# Editing an antibody Fv against a Desulfobacterales XRE-family transcriptional regulator

The target is an XRE-family transcriptional regulator from Desulfobacterales, or possibly one domain of it.

Target sequence: MARAPENFAETVKEVRQQLGLSQEELAHELGVSFSTINRWENRKTVPFKLARRQFEAFCERMKEQGKLA

Starting Fv, with heavy (HC) and light (LC) chains each numbered sequentially: VH: EVKLQESGGGLVQPGGSMKLSCVASGFTFSENGMSWVRQSPEKGLEWVAEIRSKSKNYATHYAESVKGKFIISRDDSKSRLYLQMNSLRAEDTGIYYCVLAESIFSGFDYWGQGTSVTVSS VL: DIQLTQSPAFMAASPGEKVTITCSVSSSIIRSFLHWYQQKSETSPKPWIYGSSNLDSGVPVRFSGSGSGTSYSLTISSMEAEDAATYYCQQSLRSPYTFGGGTKLEIK

In silico complex, binder last:
């Protein structure tokens, strides 16, 4: 059972801000709703395993493109 | 339960070669990238090389200090990771660990017990 | 390359003292890529704190981690004899995945 990082909300927000994305733009990139991103960043929900993997895959692509610091 | 076990270390003269092996179990080896990390009193912990999973076309990356000398490789059918070390120098002396990170947001979650490499004349 | 500088290189603490170990990162990184390991003699490093502030399984709650950007720390609220070890920070953002030089912590 993979555990979610305790600071997932902060991680989502930091990644989004570093990439210069609004919550709506990040939602578009991930194929999820704006309200999903908003709930993640405001700690209203802990993402299900599949959603967390989607975010991790997005972050991996951004690392490969040199867009994350 | 993830388990990593290194072997193949020992004493070697400067200029010599050595091949390390790591057997892995308890996870889907072919879906995970793997790394080698070494430790010496002088340099502490130092990441050496990584080899990515099959889906990443087995891409490799090396620390500058070993580029051109070491070759990381893997055999997914045997769940084994390898490190071929050539042109060894005293600075390559240390304990070599096989390591796995479960997530890009975690460090190296699993470490083997290490195998000792001594390069001495 | 991202360089990590740990301070102090060595310290000793009496039982019950608060201990703080710092890790300075040469360029700002997202805190989720900063990790800590504990190593005792004759053993491999053990994951201790991941993503700057998350305790690994089995780590006593007297340990905590904090920081962001270029400055991170590991804190022991009340030193115990079993906490004597060497602690390393590490970044996983981009290769080479560098480690700090370590902080050797002894009990007085």
């Amino acid at each position: 059972m993979a555990r979610a990082p305790e600071n997932f909300a902060e991680t989502v927000k930091e990644v989004r801000q570093q990439l210069g994305l609004s919550q709506e733009e990040l939602a578009h990139e991930l194929g999820v709703s704006f309200s999903t991103i908003n709930r993640w960043e405001n700690r209203k929900t802990v993402p299900f395993k599949l959603a967390r993997r989607q975010f991790e895959a997005f972050c991996e692509r951004m690392k490969e493109q040199g867009k994350l610091a | 339960e993830v388990k990593l076990q290194e072997s193949g270390g020992g004493l070697v003269q400067p200029g010599g070669s050595m091949k390390l092996s790591c057997v892995a179990s308890g996870f889907t080896f072919s879906e995970n990238g793997m790394s080698w990390v070494r430790q010496s009193p002088e340099k502490g912990l130092e990441w050496v090389a990584e080899i990515r999973s099959k889906s990443k076309n087995y891409a490799t990356h090396y620390a500058e200090s070993v580029k051109g000398k070491f070759i990381i490789s893997r055999d997914d059918s045997k769940s084994r990771l390898y490190l071929q070390m050539n042109s060894l120098r005293a600075e390559d002396t240390g304990i070599y660990y096989c390591v796995l990170a479960e997530s890009i947001f975690s460090g190296f979650d699993y470490w083997g017990q290490g195998t000792s490499v001594t390069v001495s004349s | 390359d991202i360089q990590l500088t740990q301070s102090p290189a060595f310290m000793a603490a009496s039982p019950g003292e608060k201990v703080t170990i710092t890790c300075s990162v040469s360029s700002s990184i997202i805190r989720s890529f900063l990790h800590w390991y504990q190593q005792k003699s004759e053993t491999s490093p053990k994951p201790w704190i991941y993503g700057s502030s998350n305790l690994d399984s089995g780590v006593p709650v007297r340990f905590s981690g904090s920081g962001s950007g270029t400055s991170y720390s590991l804190t022991i609220s009340s030193m115990e004899a079993e906490d004597a070890a060497t602690y390393y920070c590490q970044q996983s953002l981009r290769s080479p995945y560098t480690f700090g030089g370590g902080t050797k912590l002894e009990i007085k």

All structures and binding outcomes here are computed predictions, with no measured affinities behind them.

## Round 1: HC F105R + LC N54D

HC F105, in CDR-H3, rests against the target's helical residues T11, F55, E56 and C59. LC N54, in CDR-L2, hydrogen-bonds to target N7 and the E6 backbone.

The pair ranks far worse than the starting design, and no reliable binding pose emerges. Arginine probably suits the largely nonpolar F105 site poorly, while aspartate brings negative charge near target E6. Either could be responsible.

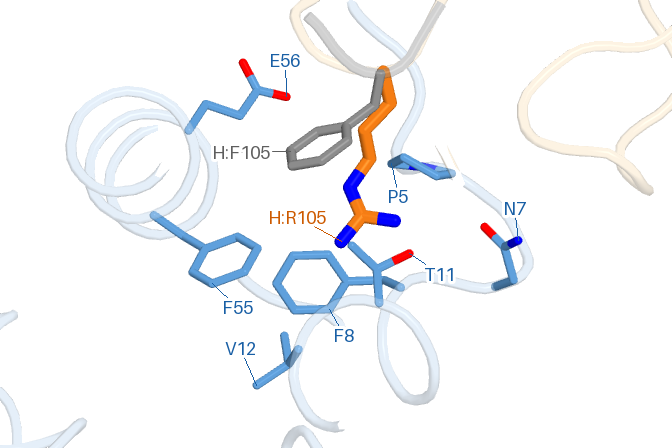
HC F105R overlaid on the earlier pose near target T11, F55 and E56, with the old side chain gray, the new one orange and target residues blue. These views use one predicted model apiece and draw its polar contacts as dashes; only those that persist from model to model count as bonds in the text.

## Round 2: HC K56Y + LC I30N

HC K56, in CDR-H2, forms a salt bridge with target E64. LC I30, in CDR-L1, lies against target E14, V15 and Q18.

These edits are predicted to be severely damaging, so the starting design remains the current lead. The complex cannot be placed with confidence, plausibly because tyrosine gives up a charge pair and asparagine makes a hydrophobic contact polar.

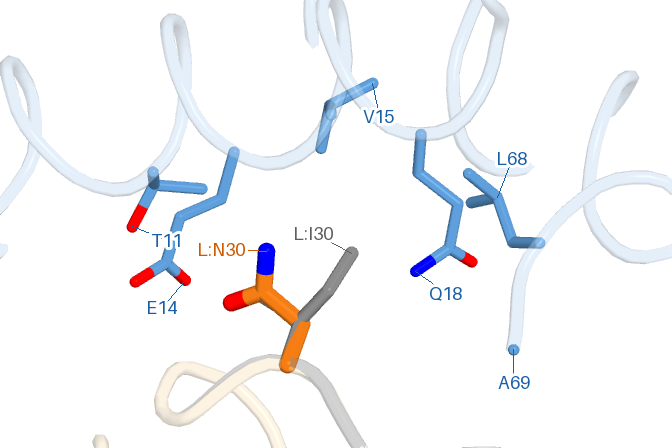
LC I30N overlaid on the earlier pose, with target E14, V15 and Q18.

## Round 3: HC D109N + LC L93A

HC D109, in CDR-H3, has no lasting target contact. LC L93, in CDR-L3, touches target L68 and A69 and makes a backbone hydrogen bond to K63.

Predicted affinity is much higher, and both edits enter the current lead. HC N109 still makes no steady contact, and LC A93 retains only A69. LC F33 now reaches A69 and LC R31 gains a backbone hydrogen bond to target E14, although HC S103 loses its bond to target E56 and LC I30 leaves V15. A smaller residue 93 may let the target's C-terminus settle against CDR-L1, but the charge removed at HC 109 could also matter.

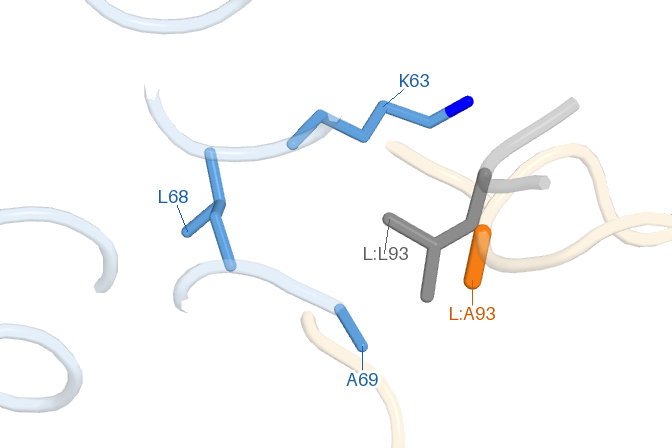
LC L93A with target K63, L68 and A69.

## Round 4: LC R31S + LC Y50W

LC R31, in CDR-L1, forms salt bridges with target E10 and E14, plus the backbone bond to E14. LC Y50, a framework residue, leans on target R3.

The variant ranks better and becomes the current lead. S31 gives up the salt bridges but hydrogen-bonds to E14 through both backbone and side chain. W50 extends across target R3, A4 and P5, and LC I30 picks up V15 and L68. The broader ring probably covers the N-terminal loop more fully, though its share of the gain is not isolated.

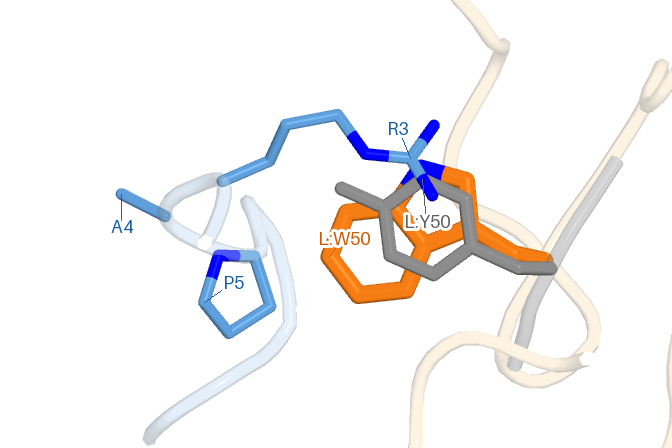
LC Y50W with target R3, A4 and P5.

## Round 5: LC S31N + LC W50Y

LC S31 is hydrogen-bonded to target E14, and LC W50 spans target R3, A4 and P5.

Predicted affinity is lower than for the current lead. N31 preserves the hydrogen bonds and adds packing with E14, but Y50 reaches only R3, and LC I30 loses target V15, L68 and A69. Both the smaller ring and a disturbed CDR-L1 are plausible causes.

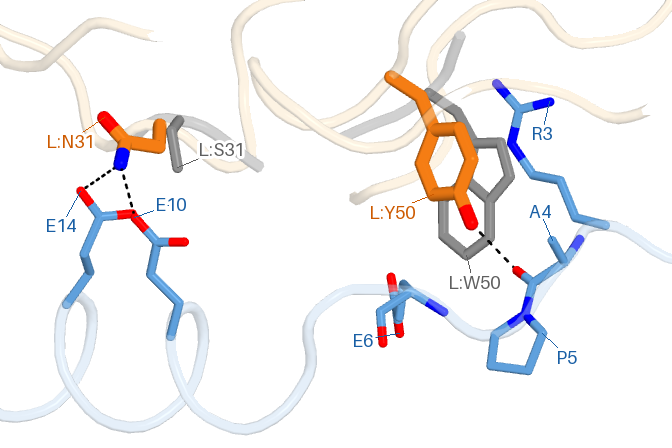
LC W50Y + LC S31N with target R3, A4, P5 and E14.

## Round 6: HC I104A + LC N54S

HC I104, in CDR-H3, sits against target C59 and E60. LC N54 touches target P5 and hydrogen-bonds to the E6 and N7 backbone and the N7 side chain.

This combination ranks far worse. A104 contacts target K63 instead, and S54 keeps only the bond to the E6 backbone. HC F105 also loses target F55, and LC S53 loses N7. Shortening these side chains appears to loosen both the helix packing and the polar network on the loop.

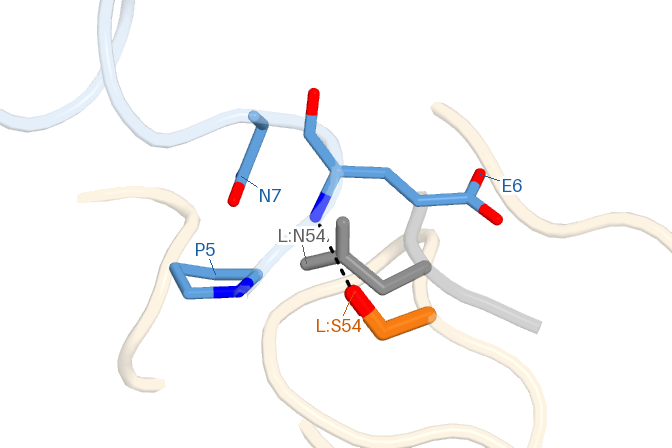
LC N54S with target P5, E6 and N7.

## Round 7: HC E102T

HC E102, in CDR-H3, lies against M1 at the target's N-terminus.

The edit is predicted to be damaging. T102 only grazes target M1 and A2. Glutamate's reach or charge may be useful here, although so peripheral a contact explains little.

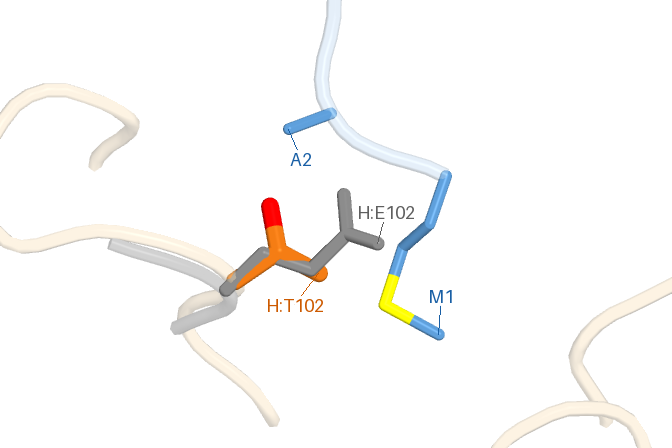
HC E102T with target M1 and A2.

## Round 8: HC N109Y + LC S31R

HC N109 only brushes target R3, while LC S31 hydrogen-bonds to target E14.

The design ranks worse than the current lead. Y109 packs against R3 and R31 regains a salt bridge with E14, yet LC I30 loses target V15 and Q18. As in round 5, a larger residue 31 accompanies poorer I30 packing, suggesting that a small side chain seats CDR-L1 better. The tyrosine may also contribute.

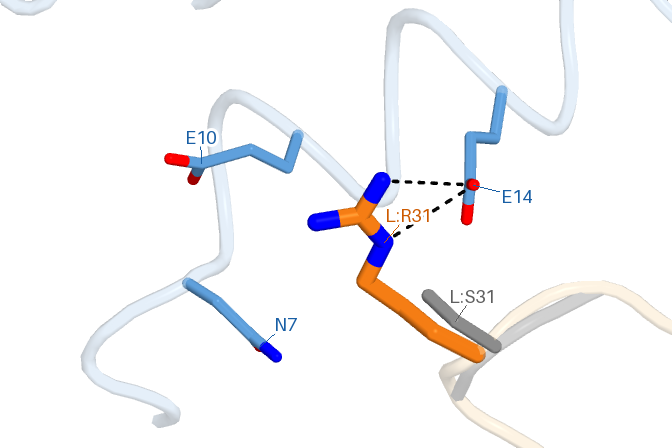
LC S31R with target N7, E10 and E14.

## Round 9: LC I30S + LC F33S

LC I30 nestles among target E14, V15, Q18, L68 and A69, with a backbone-to-backbone hydrogen bond to A69. LC F33, also in CDR-L1, contacts target K63, L68 and A69.

Predicted affinity is far lower, and the modelled pose becomes unreliable. Serines probably cannot replace the nonpolar bulk that holds the target's helix and C-terminal tail.

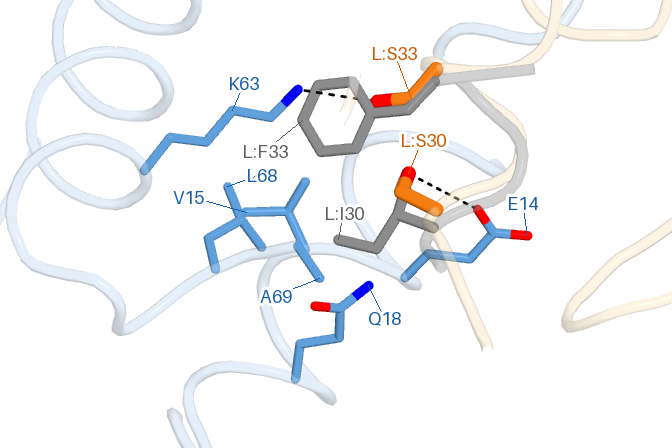
LC I30S + LC F33S with target V15, Q18, K63, L68 and A69.

## Round 10: LC W50H + LC Y97F

LC W50 covers target R3, A4 and P5. LC Y97, in CDR-L3, has only marginal contact with target K63.

Together the edits are predicted to be strongly damaging. F97 remains marginal, whereas H50 holds no steady contact. LC N54 gains packing with target N7 but loses P5, and LC I30 loses V15 and A69. The smaller, more polar ring at 50 is the likelier cause, though the missing hydroxyl at 97 is not tested alone.

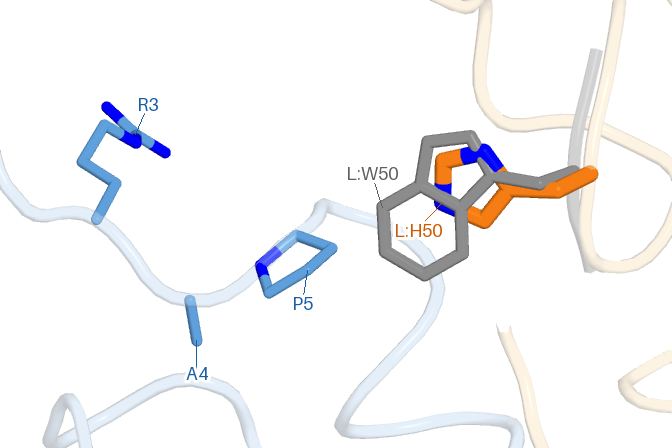
LC W50H with target R3, A4 and P5.

## Round 11: HC E102L + LC W50I

HC E102 touches target M1, and LC W50 lies along target R3, A4 and P5.

The pair ranks worse. L102 shifts to target A2, and I50 makes no persistent contact. LC I30 loses target V15 and L68, and LC S53 loses N7, while HC I104 gains K63. Hydrophobicity alone seems insufficient at 50, although round 7 suggests that replacing E102 has its own cost.

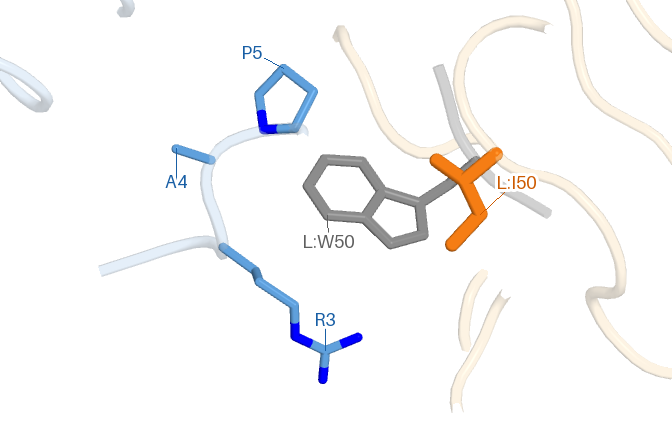
LC W50I with target R3, A4 and P5.

## Round 12: LC F33N + LC R94E

LC F33 rests on target K63, L68 and A69. LC R94, in CDR-L3, just skims A69.

The variant ranks far worse, with no dependable pose. As in round 9, a polar residue at 33 probably deprives the tail of a hydrophobic surface. Glutamate at 94 might also repel the target's terminal carboxylate.

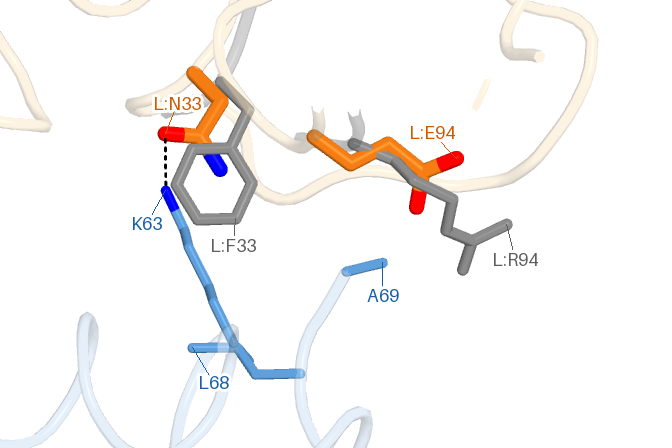
LC F33N + LC R94E with target K63, L68 and A69.

## Round 13: LC S53H + LC S92H

LC S53, in CDR-L2, hydrogen-bonds to target N7. LC S92, in CDR-L3, bonds through its backbone to target K63.

Predicted affinity is lower. H53 switches to target E10, H92 keeps the backbone bond, and LC S32 gains hydrogen bonds to E14. However, LC I30 loses target V15, L68 and A69. The bulkier histidines may shift the interface, trading nonpolar packing for less useful polar contacts.

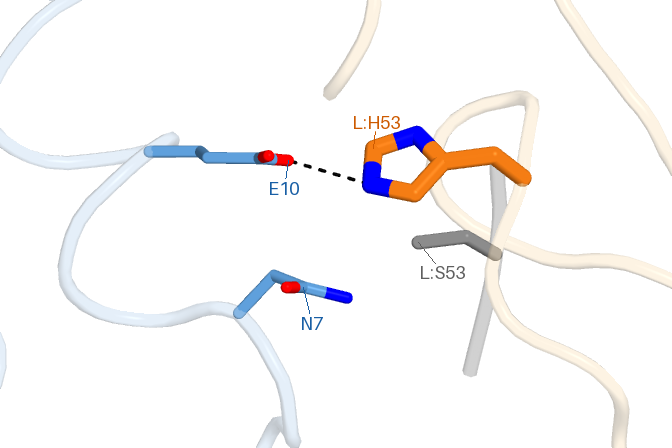
LC S53H with target N7 and E10.

## Round 14: LC F33M + LC A93I

LC F33 contacts target K63, L68 and A69, while LC A93 touches only A69.

These edits are predicted to be damaging. M33 keeps only K63, I93 takes over contact with K63, L68 and A69, and LC S32 loses its hydrogen bond to target T11. Consistent with round 3, the tail seems better accommodated by an aromatic residue 33 beside a small residue 93.

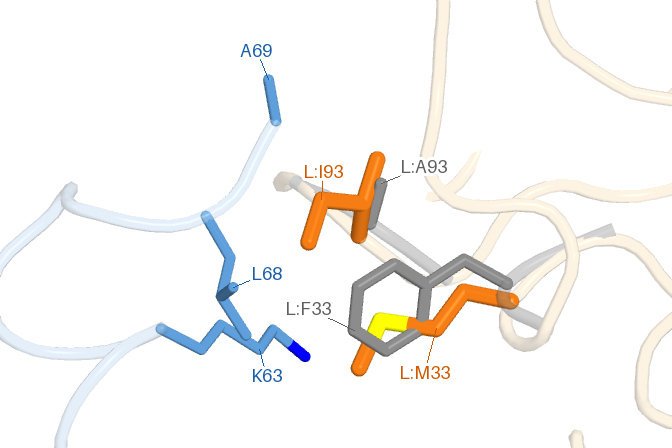
LC A93I + LC F33M with target K63, L68 and A69.

## Round 15: HC S103G

HC S103, in CDR-H3, makes only glancing contact with target E56.

The edit is predicted to be advantageous and joins the current lead. G103 is just as marginal to E56, so contacts do not explain the gain. Glycine's backbone freedom may help the loop present neighboring HC I104 and F105.

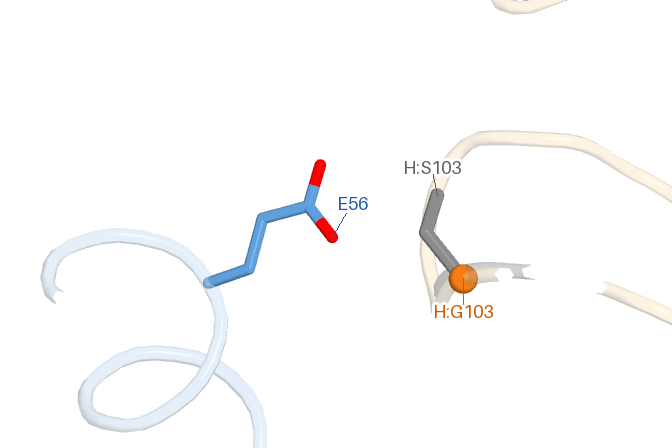
HC S103G with target E56.

## Round 16: HC F105Y + LC S53G

HC F105 fits against target T11, F55, E56 and C59, and LC S53 hydrogen-bonds to target N7.

The result ranks far worse than the current lead. Y105 keeps its other partners but loses C59, and G53 has no stable contact. The added hydroxyl may fit poorly in a largely nonpolar site, though the lost N7 bond could matter as much.

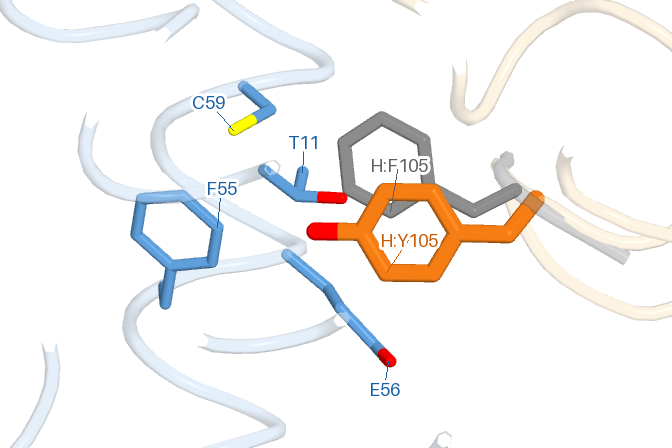
HC F105Y with target T11, F55, E56 and C59.

## Final design and what the target favors

The best design comes from round 15 and carries HC S103G + HC D109N + LC R31S + LC Y50W + LC L93A. It ranks far better than the start and has a confidently predicted interface.

Final sequence: VH: EVKLQESGGGLVQPGGSMKLSCVASGFTFSENGMSWVRQSPEKGLEWVAEIRSKSKNYATHYAESVKGKFIISRDDSKSRLYLQMNSLRAEDTGIYYCVLAEGIFSGFNYWGQGTSVTVSS VL: DIQLTQSPAFMAASPGEKVTITCSVSSSIISSFLHWYQQKSETSPKPWIWGSSNLDSGVPVRFSGSGSGTSYSLTISSMEAEDAATYYCQQSARSPYTFGGGTKLEIK

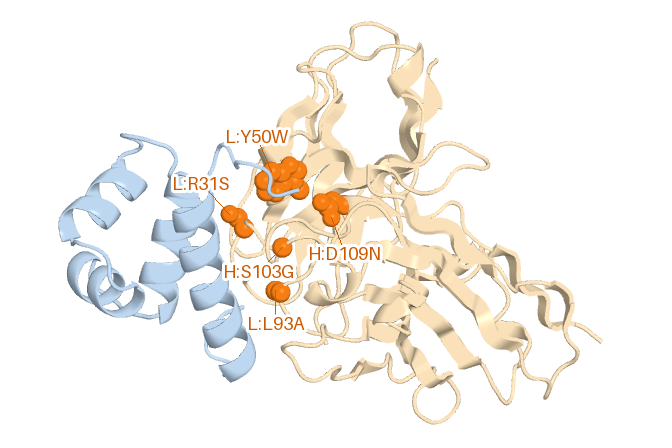
The final complex, with the target pale blue, the binder pale orange and side chains that differ from the start as orange spheres.

The predictions favor nonpolar anchors on the target's helices and tail: HC I104 at C59 and E60, HC F105 at T11, F55, E56 and C59, LC I30 between V15, Q18 and the C-terminus, and LC F33 at K63, L68 and A69. The N-terminal loop prefers the broad ring of LC W50 over R3 and P5, with LC S53 and N54 hydrogen-bonding around N7. The favored design also retains salt bridges from HC R52 and K56 to the target's E60 and E64 patch, and from LC D56 to target R3.

Beside the anchors, the predictions favor small residues: glycine at HC 103, serine at LC 31 and alanine at LC 93. They disfavor shrinking the anchors or making them polar, replacing HC E102, and adding bulk for a new contact when LC I30 loses its packing. Only the preferences at HC 102 and 103 rest on single edits; the others are inferred from pairs and modelled contacts.